# Side-chain swaps in a minibinder against a Ferrimonas balearica acetyltransferase

The target is a GCN5-related N-acetyltransferase from Ferrimonas balearica. The site is an aromatic-rich surface of helices, strands and loops, and the binder is a 93-residue miniprotein.

Target sequence: MKQPTTEHAGLRRATKSDLPALLALEQACFGHHSYPDFFFRQALDCWGDQLWLAEQNGEVLGYLLMAPGQQQEGWILALAVAEAARGRGLARSLLNQALSEAKRYACLKLTVDPANTAALALYQSLGFDTVDQEPDYFGPGQARLVLAWTP

Starting binder: SSFFNIQGGREAVVEEFFRILRERLRRYAEENGIDPVPEEEFERLKEIYKRDGQPYNVRFLRDLLLLSDEIFLAFYRAMKDYFDRKLAEEAAQ

Predicted complex (target, then binder):
Amino acid sequence: MKQPTTEHAGLRRATKSDLPALLALEQACFGHHSYPDFFFRQALDCWGDQLWLAEQNGEVLGYLLMAPGQQQEGWILALAVAEAARGRGLARSLLNQALSEAKRYACLKLTVDPANTAALALYQSLGFDTVDQEPDYFGPGQARLVLAWTP
Amino acid sequence: SSFFNIQGGREAVVEEFFRILRERLRRYAEENGIDPVPEEEFERLKEIYKRDGQPYNVRFLRDLLLLSDEIFLAFYRAMKDYFDRKLAEEAAQ
Repeated sequence: MKQPTTEHAGLRRATKSDLPALLALEQACFGHHSYPDFFFRQALDCWGDQLWLAEQNGEVLGYLLMAPGQQQEGWILALAVAEAARGRGLARSLLNQALSEAKRYACLKLTVDPANTAALALYQSLGFDTVDQEPDYFGPGQARLVLAWTP
Repeated sequence: SSFFNIQGGREAVVEEFFRILRERLRRYAEENGIDPVPEEEFERLKEIYKRDGQPYNVRFLRDLLLLSDEIFLAFYRAMKDYFDRKLAEEAAQ
């Protein structure tokens, strides 16, 4: 049976059987900055309905992890798309899924590198606004913008 | 504005993370009438974290501090179990 080549990736919630594929994607995207496997396992146990995958023909091509923050805020902690799958709208699809679930929060937040103009443009097109800047978020000179979306 | 001071490199980030973690866990335990994490256990976990490389992942540490207190405590316990298992495996070799 040949794999369909032009289908949109389907979105679905992750399960524990997805952990090997998630960890491989995480390593490919973030290297030594990868979240540990016990964090993904804990996420599945505690807020598993907020870990979404983009999948096509059985292959995990991207993920989004949303999690409860403090003071009724939600956070998009991570959004990753496999390099080979970029340019297919998967990041936008995953973000729209997060926004459809964001009513449970007073607002939905994320951080982005100010130099990543493509990601910033994507977030702004979906209604995220800059609400803060952290100049040394990951260390000296490693600034991040804090963006927020309000339901 | 800065979530916490990370001047001084990776080791300073880990120290600041554990300082904030301890205060959050202490406050959460007090507010919810549960036993606080013992100081000795906390310091041991910090030293393992500094030794073993994975804990120096600044992205992971920064994102943990965004989480709600209930989730943060659950995650702290999972992290402790992971490191305790790792130490037990090393002792068996």

On the target, the site includes Tyr35, Phe38, Phe39 and Trp47, the acidic Glu26, a strand carrying Pro68 and Gln70, and a loop from Asp136 to Pro140. Every structure and outcome here reflects a computed view of the interface, not a lab measurement. Each variant is compared with the reference, meaning the best design up to that point.

## D63L

With D63L, binding to the target is expected to weaken. Asp63, in binder helix 3, hydrogen-bonds to target Tyr35 and rests against Tyr35 and Leu77. Leucine keeps both neighbours and reaches target Phe39, but it cannot make the hydrogen bond, and binder Leu64 loses its own contact with Phe39. The polar interaction seems to be worth more than extra hydrophobic surface.

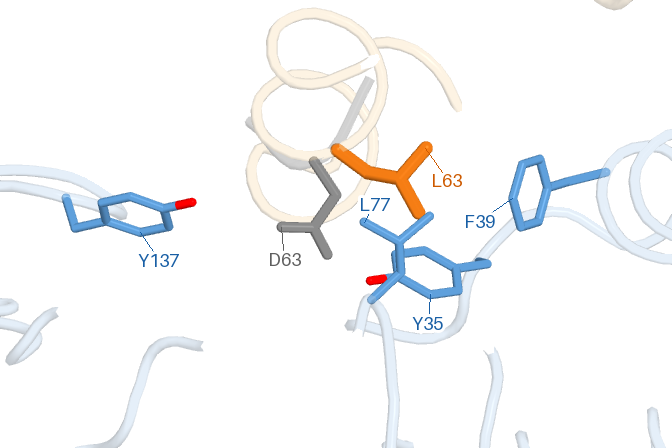
D63L, with the old side chain in gray, the new one in orange, and target Tyr35, Phe39, Leu77 and Tyr137 in blue. In every panel, a dashed line is a polar contact in that particular model; a bond that most other predictions lack is treated as absent in the text.

## R59V

The R59V variant is predicted to bind about as well as the reference. Arg59, in binder helix 3, forms a salt bridge with target Glu26, hydrogen-bonds to the His33 backbone and lies against Phe30, Tyr35 and Phe138. Valine touches only His33 and Phe138. Binder Arg62 gains contact with Phe138, but the contacts do not really explain why losing so much costs so little.

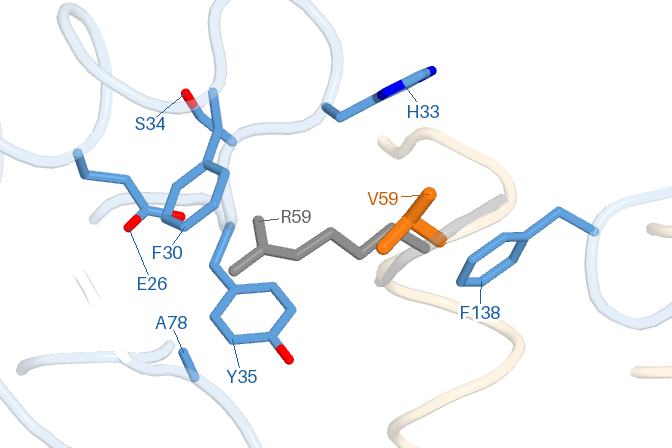
R59V beside target Glu26, Phe30, His33, Tyr35 and Phe138.

## D63W

When D63W is introduced, the modelled complex is far weaker. The binder can no longer be placed reliably, so there are no new contacts to interpret. Tryptophan is probably too bulky for the space aspartate occupies beside target Tyr35 and Leu77, and like leucine it removes the carboxylate.

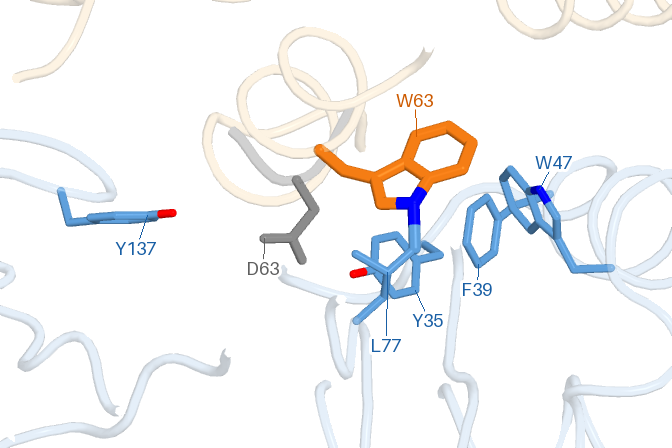
D63W with target Tyr35, Phe39, Trp47, Leu77 and Tyr137.

## I6F

Introducing I6F is predicted to raise binding. Ile6, in the binder's N-terminal loop, touches target Phe138 and Gly139. Phenylalanine keeps both and adds Asp136 and Pro140, suggesting that its broad, flat ring covers this target loop more fully. I6F is carried forward as the new reference.

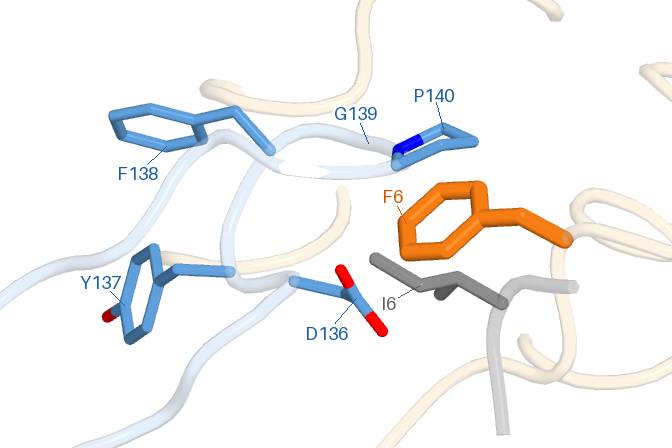
I6F against the target residues from Asp136 to Pro140.

## F72L

The binder is altered by F72L, and its predicted grip tightens. Neither side chain at this helix 4 position makes lasting contact with the target, but nearby binder Phe75 gains contact with target Trp47. The benefit may be indirect, with the smaller leucine letting the helix settle differently. The reference now carries I6F and F72L.

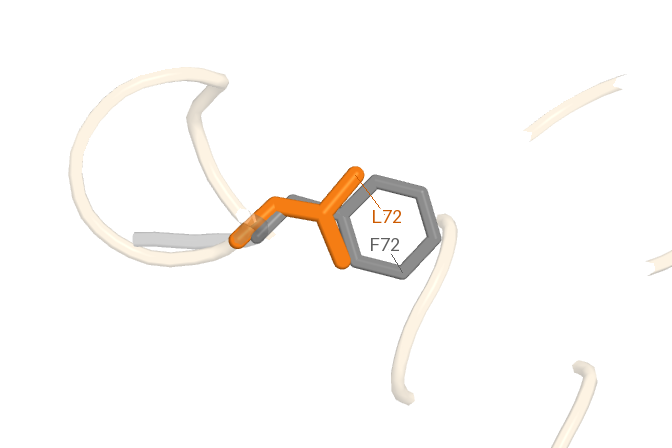
F72L, with no target residue near enough to be drawn.

## F83V

Built from that reference, the F83V variant is computed to be neither stronger nor weaker. Position 83, further along binder helix 4, has no consistent target contact before or after. Binder Pro55 picks up target Pro36 and Phe38 without evident benefit, and the swap is not kept.

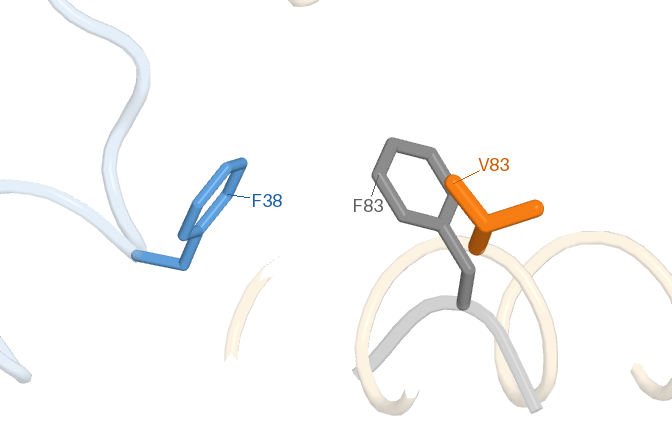
F83V with target Phe38.

## R24S

With R24S, the hold on the target is expected to weaken. Arg24, in binder helix 1, leans on target Gln70, a contact the short serine does not keep. A backbone hydrogen bond to Gln70 shifts from binder Leu65 to Leu67, and binder Phe6 loses target Asp136. The long arginine may help seat the binder against this strand.

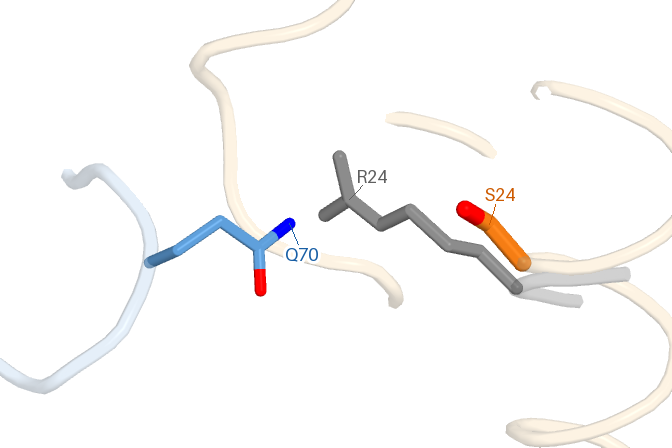
R24S with target Gln70.

## R59E

The R59E variant is predicted to be far less able to bind. Glutamate hydrogen-bonds to target His33 and touches His33 and Phe138, but the Glu26 salt bridge is gone. Binder Phe60, Leu67 and Phe75 also lose contact with target Phe38, Trp47 and Gln42, respectively. Since valine gives up the same salt bridge with little effect, the likely problem is placing a negative charge near Glu26.

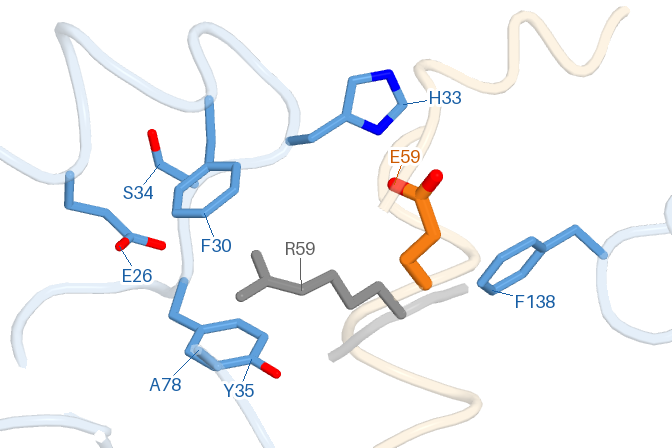
R59E beside target Glu26, Phe30, His33, Tyr35 and Phe138.

## R59Q

When R59Q is introduced, the modelled complex is about as tight as before. Of arginine's target partners, glutamine retains only Phe138. It resembles glutamate in size but is uncharged, which supports repulsion as the explanation for R59E. The reference keeps Arg59.

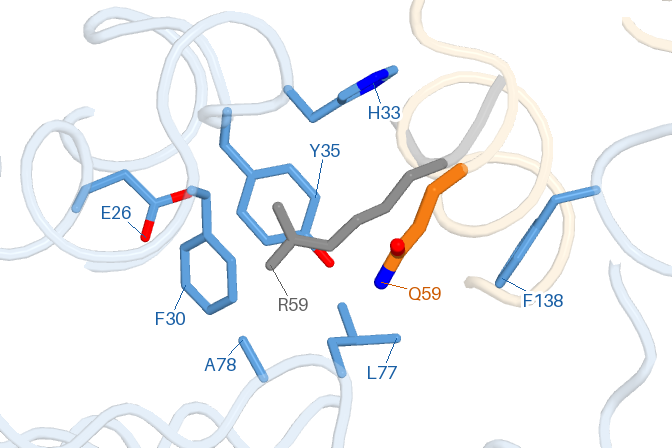
R59Q among target Glu26, Phe30, His33, Tyr35 and Phe138.

## P55N

Introducing P55N leaves predicted binding intact. Neither residue at this binder loop position engages the target steadily, and the loop apparently manages without proline's rigidity. The swap is not carried forward.

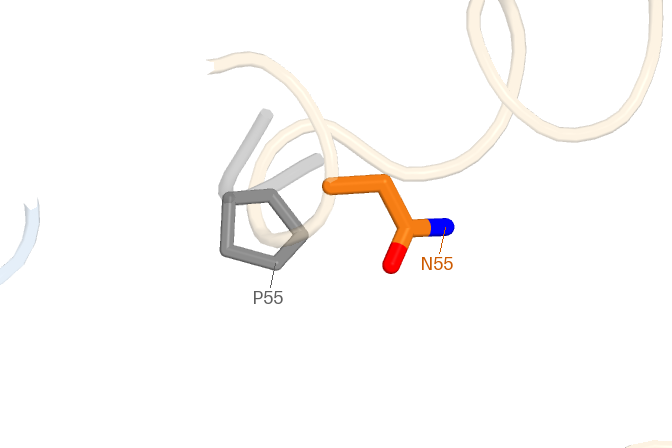
P55N, with no target residue within drawing range.

## R24T

The binder is altered by R24T, and its predicted grip loosens greatly. Where arginine reaches target Gln70, the threonine variant gives no trustworthy placement to inspect. Like serine, threonine is short, and its beta-branched shape is also awkward in a helix. That might contribute to the larger loss, though no contacts can confirm it.

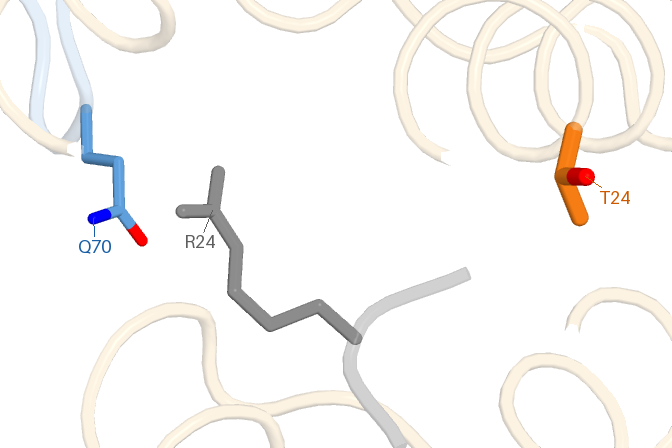
R24T laid onto the reference's pose, with target Gln70.

## A88E

Built from the reference, the A88E variant is computed to bind about equally well. Position 88 lies late in binder helix 4, and neither alanine nor glutamate has a stable target partner, so the added charge probably has little to act on. Ala88 stays.

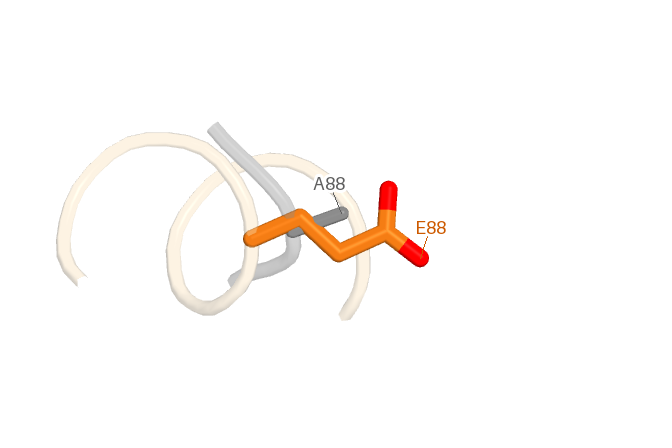
A88E, with no target residue close enough to show.

## F3R

With F3R, binding is expected to persist essentially unchanged. Phe3, in the binder's N-terminal loop, only grazes target Glu134. Arginine rests against that residue without forming a salt bridge, and binder Phe6 gains target Tyr137. These additions bring no clear advantage, so Phe3 stays.

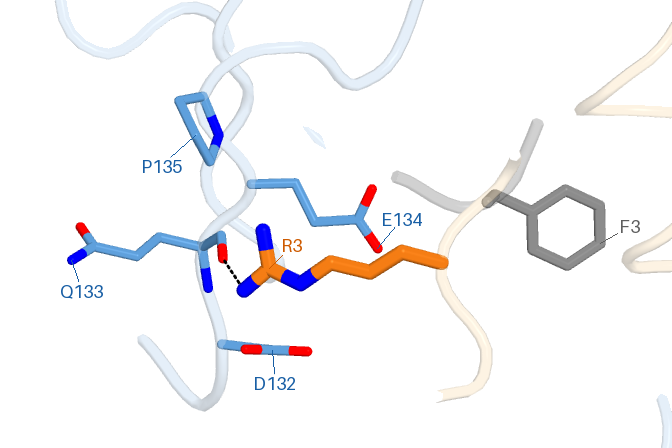
F3R alongside target Asp132, Gln133, Glu134 and Pro135.

## Y82L

The Y82L variant is predicted to be about as able to bind as the reference. Both side chains reach from binder helix 4 to target Phe38, suggesting that hydrophobic surface is enough here, without a ring or hydroxyl. The reference is unchanged.

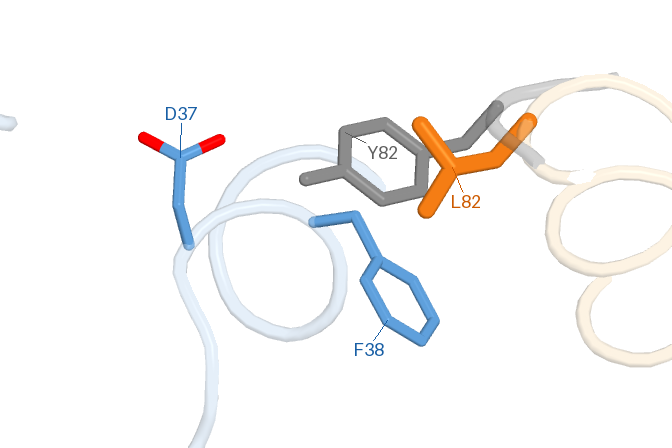
Y82L with target Asp37 and Phe38.

## I71L

When I71L is introduced, the modelled complex is of much the same strength. Ile71, in binder helix 4, touches target Cys46 and Trp47, while leucine touches Trp47 and Pro68. Binder Leu66 gains target Leu77 but loses its backbone hydrogen bond with Gln70. This looks like an even trade, and the swap is not kept.

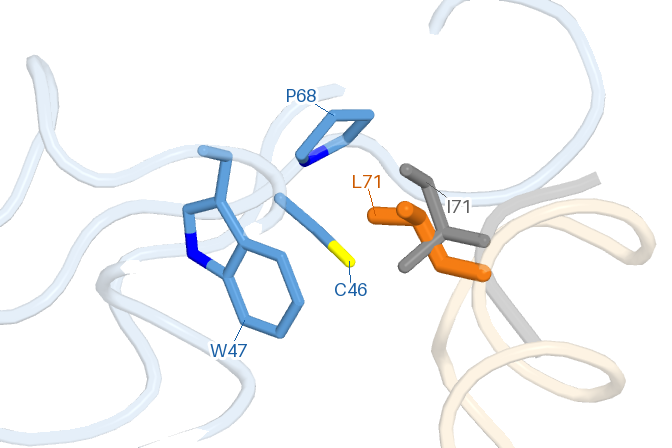
I71L with target Cys46, Trp47 and Pro68.

## The resulting design

The best design carries I6F and F72L, and is predicted to bind far better than the start.

Final binder: SSFFNFQGGREAVVEEFFRILRERLRRYAEENGIDPVPEEEFERLKEIYKRDGQPYNVRFLRDLLLLSDEILLAFYRAMKDYFDRKLAEEAAQ

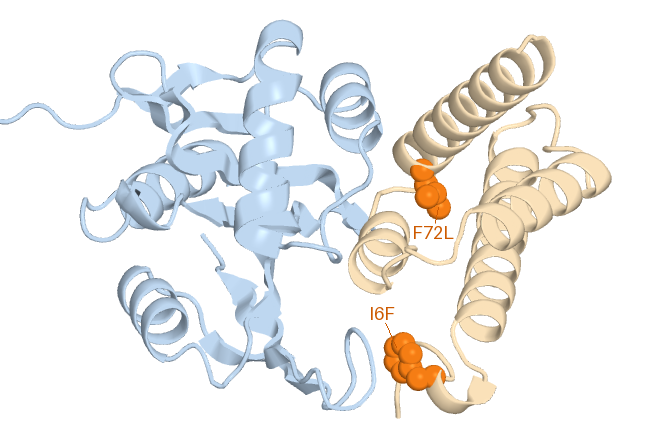
The whole final complex, with the target in pale blue, the binder in pale orange, and the I6F and F72L side chains as orange spheres.

## What this target wants from a binder

The predictions favor a largely hydrophobic interface with a few well-placed polar groups. In binder helix 3, Phe60 sits against target Tyr35, Pro36, Phe38 and Phe39. In helix 4, Ile71, Phe75, Met79 and Tyr82 together cover target Trp47, Phe39 and Phe38. Leucine serves about equally well at binder positions 71 and 82, while 60, 75 and 79 are untested. Binder Leu65, Leu66 and Ser68 add backbone hydrogen bonds to the target strand.

Among the binder side chains compared, the predictions prefer phenylalanine at 6 to cover the target's Phe138 loop, aspartate at 63 to hydrogen-bond with target Tyr35, and arginine at 24 to reach target Gln70. They also prefer leucine to phenylalanine at 72, away from direct contact.

They disfavor leucine and especially tryptophan at 63, serine and especially threonine at 24, and glutamate at 59. Position 59 accepts neutral valine or glutamine, so avoiding negative charge there appears to matter more than keeping the salt bridge.